Researcher: A methionine on a helix sits in the middle of this site, on a periplasmic protein from Neisseria bacilliformis. The binder is a nanobody.

The target sequence is MNKKTALLTALVLAASVHAAQAKDIKIQENSAGLPAPLTQNLANTAVSMGVQEPLTIKKSGEGVSISGSNATRCNIKLNDGKIAGVSCK

The starting nanobody is QVQLVESGGGLVQAGGSLRLSCAASGFTDRILIMAWYRQAPGKEREWVAAINAGVGSTKYADSVKGRFTISRDNAKNTVYLQMNSLKPEDTAVYYCYVGALDPYWGQGTQVTVSA

Folding the sequences together gives this model.
Amino acid sequence: MNKKTALLTALVLAASVHAAQAKDIKIQENSAGLPAPLTQNLANTAVSMGVQEPLTIKKSGEGVSISGSNATRCNIKLNDGKIAGVSCK
Amino acid sequence: QVQLVESGGGLVQAGGSLRLSCAASGFTDRILIMAWYRQAPGKEREWVAAINAGVGSTKYADSVKGRFTISRDNAKNTVYLQMNSLKPEDTAVYYCYVGALDPYWGQGTQVTVSA
């Protein structure tokens, strides 16, 4: 059968590596004190809901509040260091 | 493995409509956000619309509000972008985005709006 599919998957991974550098989201303020991998996930989540960089990340209750250069703001709830809910206005 | 498959792009006259689809498969983590971005020639990729995969709330870029509608079929893990009243400035490659633990991008589908 067509083993070219596996090779094409490898080529797609090379393109995905190029896209991974877009994860460097500008954060101008981060007072939440969370581990770097979680901070990246929080930033990606907020940007994907329309918060524009640069971001401000602040601790808020059981999670964080994230805002940026536009009016959109997100509250993200955390449970055991994982995202439990997203609410953006 | 994670796959995002976009469809529904094409050539359409100004004032027309198109419906984009993005079928998501292979996710082992919970999907949090589904969104659409676009990139016009010579411009940076820009955010267009998003839907919260949990509560279903939606957000739109100002340039598309009232003309575009994002929606989701939870049973099929498919997100849609209904594009109405299309303008030449909507011409771009449209990319599906899915946010789970990590971000994932589709291959893009071309939308061309002629005068």
């Amino acid at each position: 059968m067509n083993k070219k599919t596996a090779l094409l998957t490898a080529l797609v991974l090379a393109a995905s590596v190029h896209a991974a550098q877009a994860k460097d989201i500008k954060i101008q303020e981060n007072s939440a004190g969370l581990p770097a991998p979680l901070t990246q996930n929080l930033a990606n989540t907020a940007v994907s809901m329309g918060v524009q960089e640069p971001l401000t990340i602040k601790k808020s209750g059981e999670g964080v509040s994230i805002s940026g250069s536009n009016a959109t703001r997100c509250n993200i709830k955390l449970n055991d260091g994982k995202i439990a809910g997203v609410s953006c206005k | 493995q994670v796959q995002l498959v976009e469809s529904g792009g094409g050539l359409v006259q100004a004032g027309g409509s198109l419906r984009l689809s993005c079928a998501a498969s292979g996710f082992t983590d919970r999907i949090l956000i589904m969104a659409w971005y676009r990139q016009a020639p010579g411009k940076e990729r820009e955010w267009v619309a998003a839907i919260n995969a949990g509560v279903g709330s939606t957000k739109y870029a100002d340039s598309v509000k009232g003309r575009f509608t994002i929606s989701r079929d939870n049973a099929k893990n498919t997100v849609y972008l209904q594009m109405n009243s299309l303008k030449p400035e909507d011409t771009a490659v449209y990319y599906c985005y899915v946010g789970a633990l990590d971000p994932y991008w589709g291959q893009g589908t071309q939308v061309t709006v002629s005068a």

How do they meet?

Modeller: All structures and binding effects here are computed, so they may be mistaken. Numbering runs sequentially along each chain. The nanobody's I33, W47 and A50 surround that methionine, M49, and its Y97 rests against target S48. Along the target's strands, the nanobody's L32 touches I83, while its R30, N52 and K59 hydrogen-bond to the backbone of I83, V86 and K89, respectively.

Researcher: What is the effect of R30→I + S57→L on binding?

Modeller: Negative, and strongly so in the prediction. The mutant has no reliable placement on the target. Isoleucine cannot make R30's side-chain hydrogen bond, and leucine adds bulk in CDR2 where S57 only grazes target M49. Either swap could be responsible.

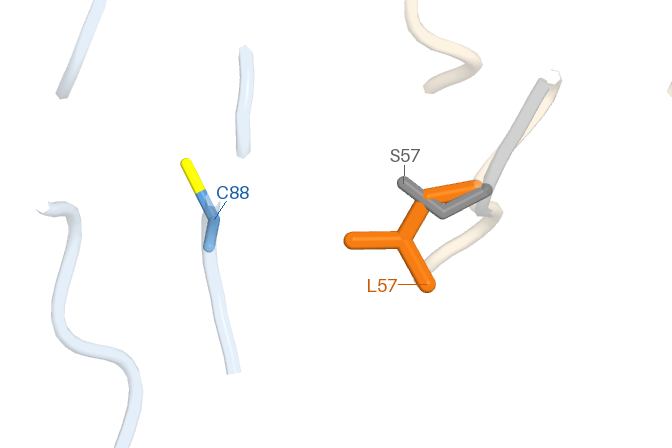
S57→L near target C88, overlaid on the earlier pose, with the old side chain gray, the new one orange and target residues blue. The close-ups each come from a single predicted structure, whose polar contacts are dashed; the description keeps to bonds found in a majority of the models.

Researcher: Would binding suffer with I33→L?

Modeller: Yes, it is predicted to suffer. Leucine in this CDR1 position meets the same target residues, T45, S48 and M49, and hydrogen bonds even appear elsewhere. The contacts don't explain the loss.

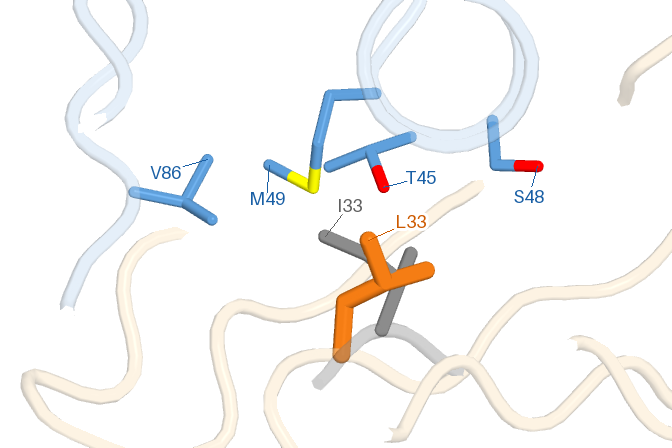
I33→L with target T45, S48, M49 and V86.

Researcher: Consider I51→F. Does it raise, lower or preserve binding?

Modeller: It raises predicted binding, and this mutant becomes the current lead. In CDR2, I51 skims target M49, whereas phenylalanine keeps no consistent contact. The nanobody repositions, bringing its N52 against M49 and its L101 backbone into a hydrogen bond with target N41, so the benefit looks indirect.

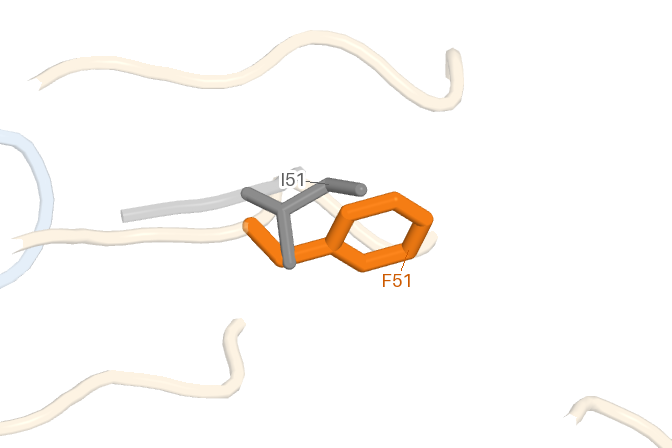
I51→F, with no target residue near enough to draw.

Researcher: Does L32→A + A35→K weaken or strengthen the grip?

Modeller: It greatly weakens the modelled grip. The nanobody docks differently, with residue 32 leaving target I83 for M49 and V86. A35 lies just within reach of target S48, but lysine finds no lasting partner. Lost hydrophobic bulk and a poorly accommodated charge are both plausible causes.

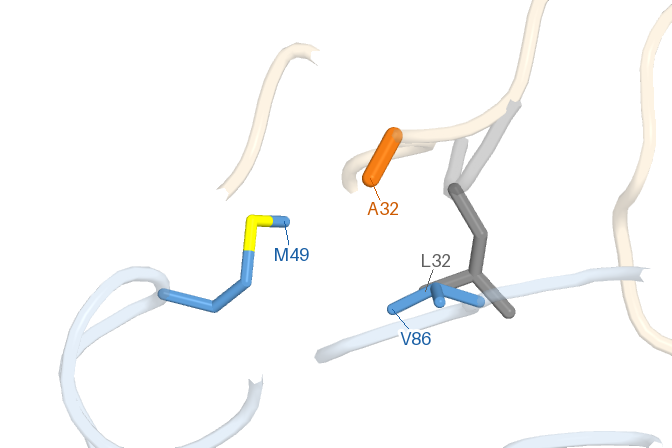
L32→A with target M49 and V86, the old binder overlaid on the new pose.

Researcher: Would L32→Y + L101→I lose grip?

Modeller: Yes, the expected grip loosens drastically, and no convincing complex forms. Tyrosine may be too large for leucine's place against target I83. Isoleucine, which branches close to the main chain, might disturb the CDR3 backbone bond to target N41.

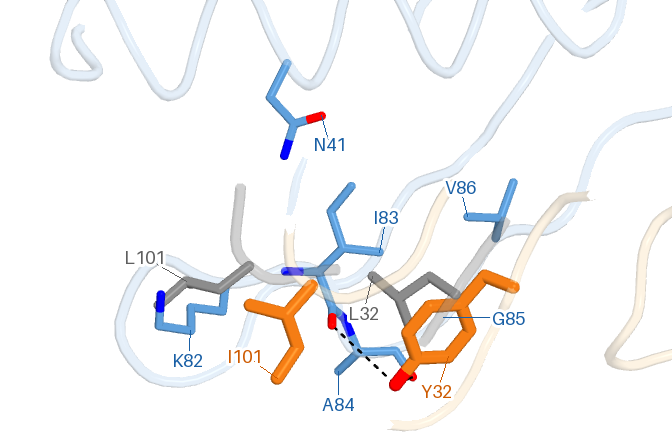
L32→Y + L101→I with target N41 and the stretch from K82 to V86.

Researcher: What is the effect of L32→M alone?

Modeller: Negative, in the prediction. The nanobody moves, and leucine's firm contact with target I83 gives way to glancing ones from I83 through V86. A flexible, unbranched chain seems to fill this spot less well.

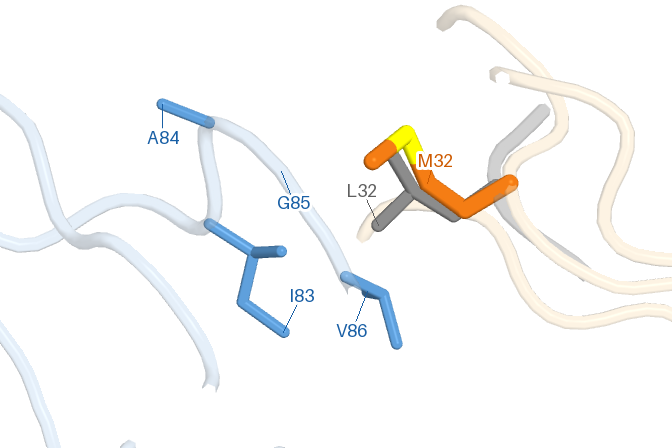
L32→M with target I83, A84, G85 and V86.

Researcher: Would binding suffer with Y97→W + P103→L?

Modeller: Yes, computed binding suffers. Both larger CDR3 residues reach more of the target helix: tryptophan adds N44 and T45 to S48, and leucine adds N41 to N44. But the nanobody shifts, its I33 leaves S48, and its L101 loses the bond to N41. The extra bulk may displace useful contacts.

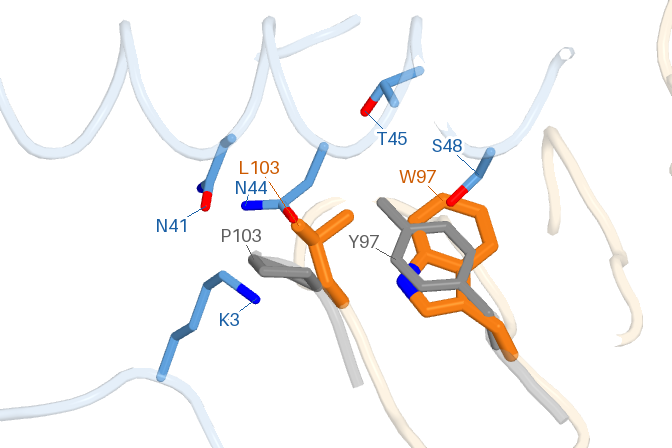
Y97→W + P103→L with target N41, N44, T45 and S48.

Researcher: Where does V55→T + L101→Q take binding: up, down or nowhere?

Modeller: Sharply up, by prediction, so both swaps join F51 in the current lead. Glutamine keeps the backbone bond to target N41, lies against K82 and I83, and hydrogen-bonds to the I83 backbone. An amide suits exposed strand backbone in a way leucine cannot. Threonine, like valine, only brushes target V86, while the nanobody's K59 trades packing against M49 for K89. Glutamine is the likelier contributor, though the pair is never separated.

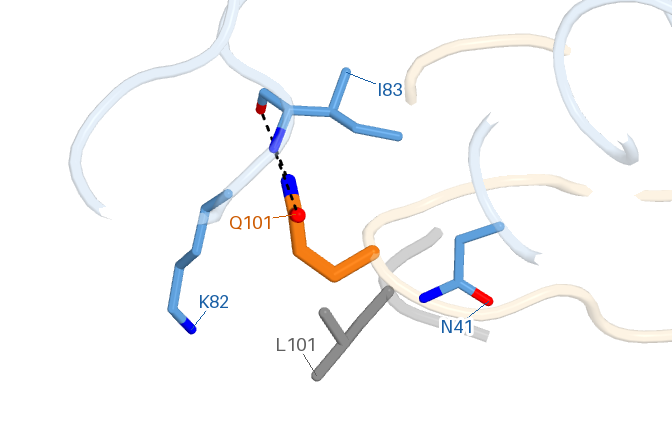
L101→Q with target N41, K82 and I83.

Researcher: Is the grip stronger or weaker with A35→P + Y97→K?

Modeller: Much weaker, as modelled. Proline presses against target S48, and lysine hydrogen-bonds to it in place of tyrosine's packing. Meanwhile the nanobody's R30 and Q101 lose their bonds to the backbone of target A84 and I83. Proline could distort its own strand, or the charge could be unwelcome beside the helix.

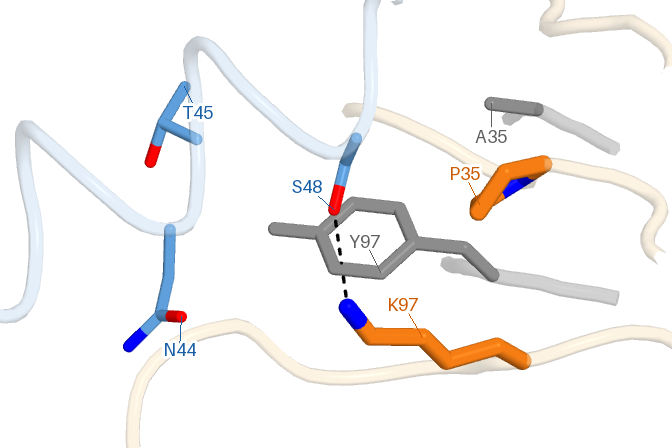
A35→P + Y97→K with target N44, T45 and S48.

Researcher: Would the nanobody lose grip with A35→V + Q101→Y?

Modeller: Yes, its predicted grip loosens a great deal. Valine makes fuller contact with target S48. Tyrosine retains N41 and K82 on the target but gives up both the packing and the hydrogen bond at I83. That loss may matter, as may crowding by valine.

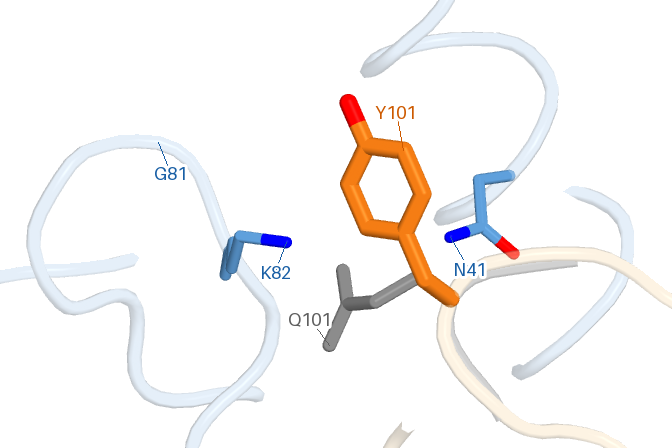
Q101→Y with target N41, G81 and K82, the old binder overlaid on the new pose.

Researcher: What about the effect of Y97→L?

Modeller: Neutral in the prediction, so the current lead keeps tyrosine. Leucine scarcely reaches target S48, but the nanobody's D102 gains a hydrogen bond to N41 and its P103 settles against N44. These may compensate, and the aromatic ring appears dispensable.

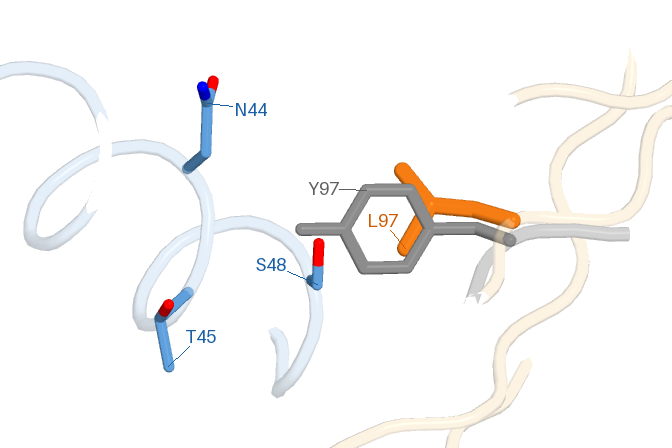
Y97→L with target N44, T45 and S48.

Researcher: Would L32→I + I33→W hurt binding?

Modeller: Yes, predicted binding suffers badly, with no dependable docking. The first swap only rearranges the branching next to target I83. The second puts a large ring system where isoleucine fits against target S48 and M49, making crowding there my main suspicion.

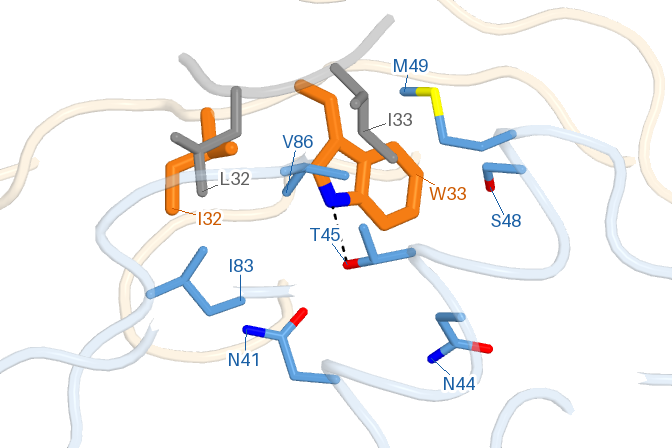
L32→I + I33→W with target T45, S48, M49, I83 and V86.

Researcher: Take A35→D + Y97→N. Is binding raised, lowered or preserved?

Modeller: Lowered severely in the prediction, which finds no trustworthy arrangement. Both positions face target S48. Burying an acid and an amide there would cost their contact with water, perhaps without adequate partners in return.

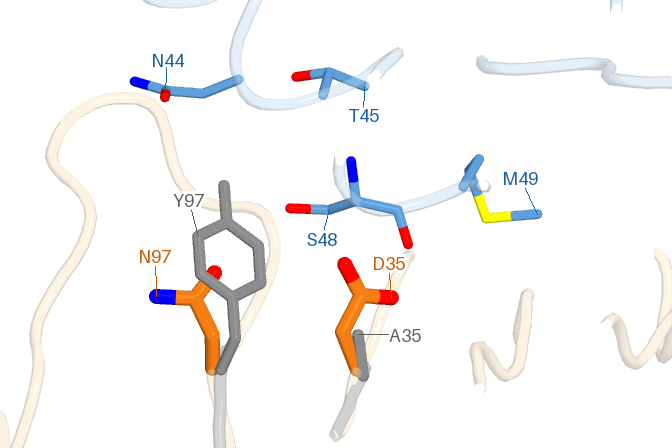
A35→D + Y97→N with target N44, T45, S48 and M49, overlaid on the earlier pose.

Researcher: Does A50→W + T55→S strengthen or weaken the hold?

Modeller: It weakens the computed hold greatly, leaving the binding position uncertain. The nanobody's A50 sits directly against target M49, probably with no room for tryptophan. Serine merely removes a methyl group at the fringe near target V86, though its share is unknown.

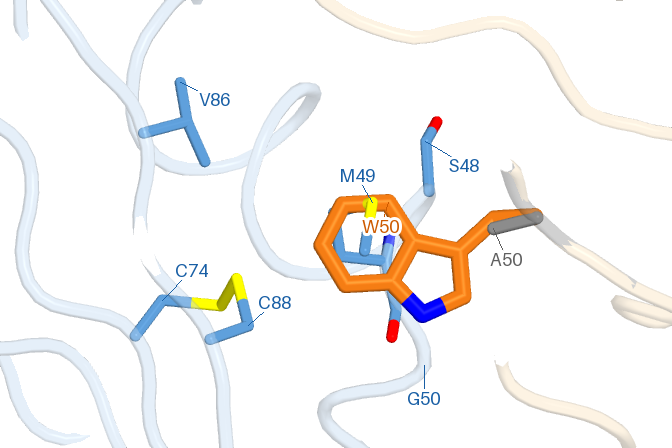
A50→W with target S48, M49, G50 and V86, overlaid on the earlier pose.

Researcher: Would R30→N lose grip?

Modeller: No, the expected grip stays about the same, and the swap isn't kept. The shorter asparagine drops arginine's bond to the target A84 backbone. The nanobody adjusts, bringing its Y37, K59 and P103 against target V47, M49 and N44, respectively. That bond seems replaceable, so losing arginine may not explain the earlier R30→I + S57→L result.

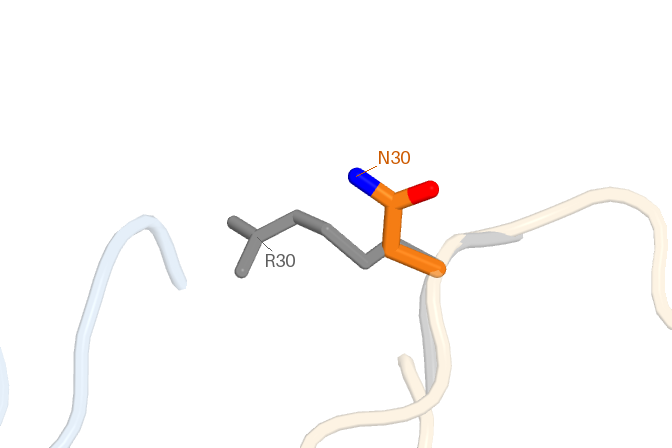
R30→N, with the old binder overlaid on the new pose and no target residue near enough to draw.

Researcher: And the effect of L32→I by itself?

Modeller: Neutral, as predicted for binding, so leucine stays. Isoleucine holds the contact with target I83 and adds V86, suggesting that either branched residue of this size fits. That points to tryptophan as the trouble in L32→I + I33→W.

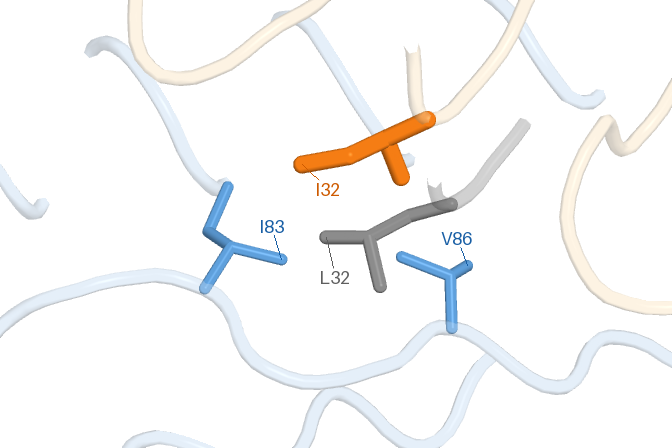
L32→I with target I83 and V86.

Researcher: Would binding suffer with F51→I + P103→K?

Modeller: No, it is predicted to improve, and both swaps enter the current lead. P103 hardly reaches the target helix, whereas lysine lies along N44 and T45 and hydrogen-bonds to N41 and T45. Its long chain and amino tip suit that polar surface. The restored I51 just skims target M49. The contacts point to lysine, but neither swap is isolated here.

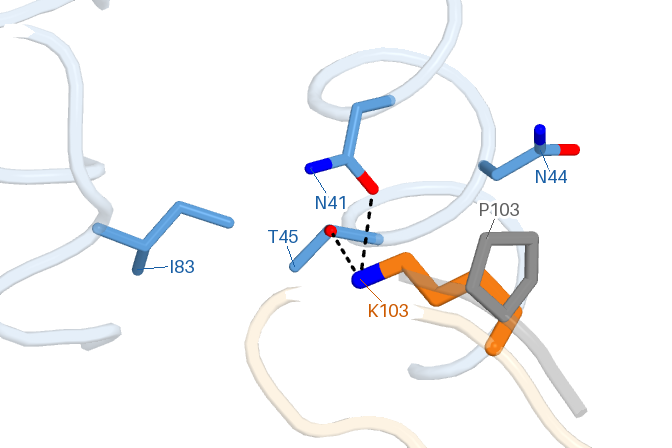
P103→K with target N41, N44, T45 and I83.

Researcher: Consider Y97→R. Does binding rise, fall or hold?

Modeller: Predicted binding falls steeply. Arginine hydrogen-bonds to target N44 instead of resting against S48, and the nanobody moves. Its R30 loses the A84 bond, and its W47 and K59 lose packing with S48 and K89. Since leucine is tolerated here, the charge or reach of arginine probably fits badly.

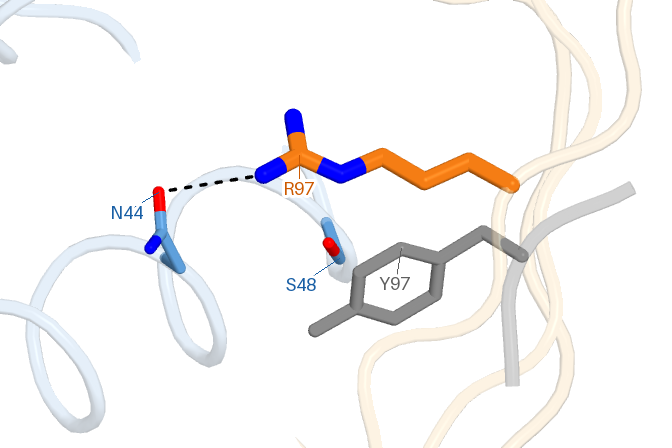
Y97→R with target N44 and S48.

Researcher: Does I33→V + K103→P weaken or strengthen the grip?

Modeller: Neither, the modelled grip is essentially unchanged, so the current lead stands. Valine keeps target S48 and M49 but loses T45, and proline retains only N44. As the nanobody resettles, its K59 bonds to the target K89 backbone and its D102 to N41, possibly making up the difference. Lysine is therefore not indispensable.

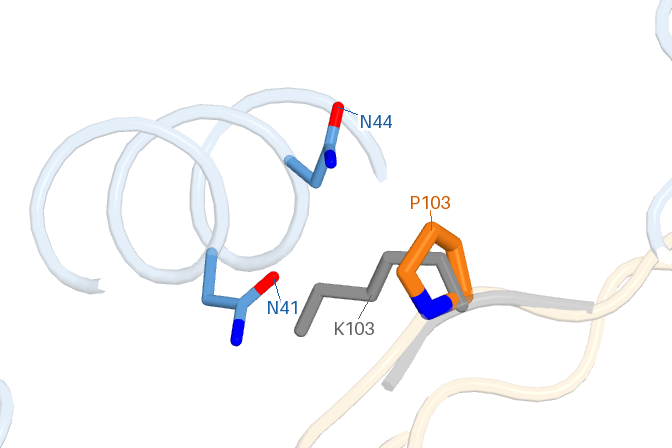
K103→P with target N41 and N44, the old binder overlaid on the new pose.

Researcher: Which design is best overall?

Modeller: The one carrying V55→T + L101→Q + P103→K, with position 51 back to isoleucine. It is predicted to bind far better than the start, through a confidently modelled interface.

Its sequence is QVQLVESGGGLVQAGGSLRLSCAASGFTDRILIMAWYRQAPGKEREWVAAINAGTGSTKYADSVKGRFTISRDNAKNTVYLQMNSLKPEDTAVYYCYVGAQDKYWGQGTQVTVSA

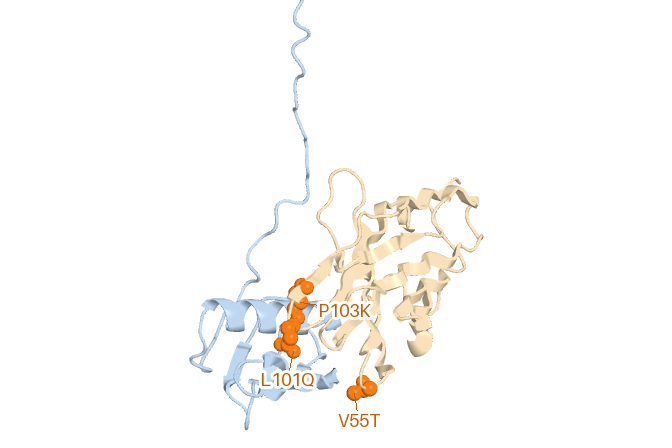
The whole final complex, with the target pale blue, the binder pale orange and side chains that differ from the start as orange spheres.

Researcher: What does this target want from a binder?

Modeller: The predictions favor a close, largely nonpolar fit around target S48 and M49. On the nanobody, that means W47, a small A50, isoleucine or perhaps valine at 33, and tyrosine or leucine at 97. Alanine is the safest choice at 35, although its replacements all come paired with other swaps. Against target I83, they favor leucine or isoleucine at binder position 32.

Around that core, they favor polar groups that reach a partner: the nanobody's N52 and Q101 for the backbone of target V86 and I83, and, less decisively, its K103 for target N41 and T45. Its K59 rests against target K89, while its R30 is replaceable.

They disfavor leucine or tryptophan at binder position 33, methionine at 32 and arginine at 97. On evidence from paired swaps, avoid large rings at 32 and 50, and new charges facing target S48. Added contacts are no guarantee of better predicted binding, especially when existing ones are displaced.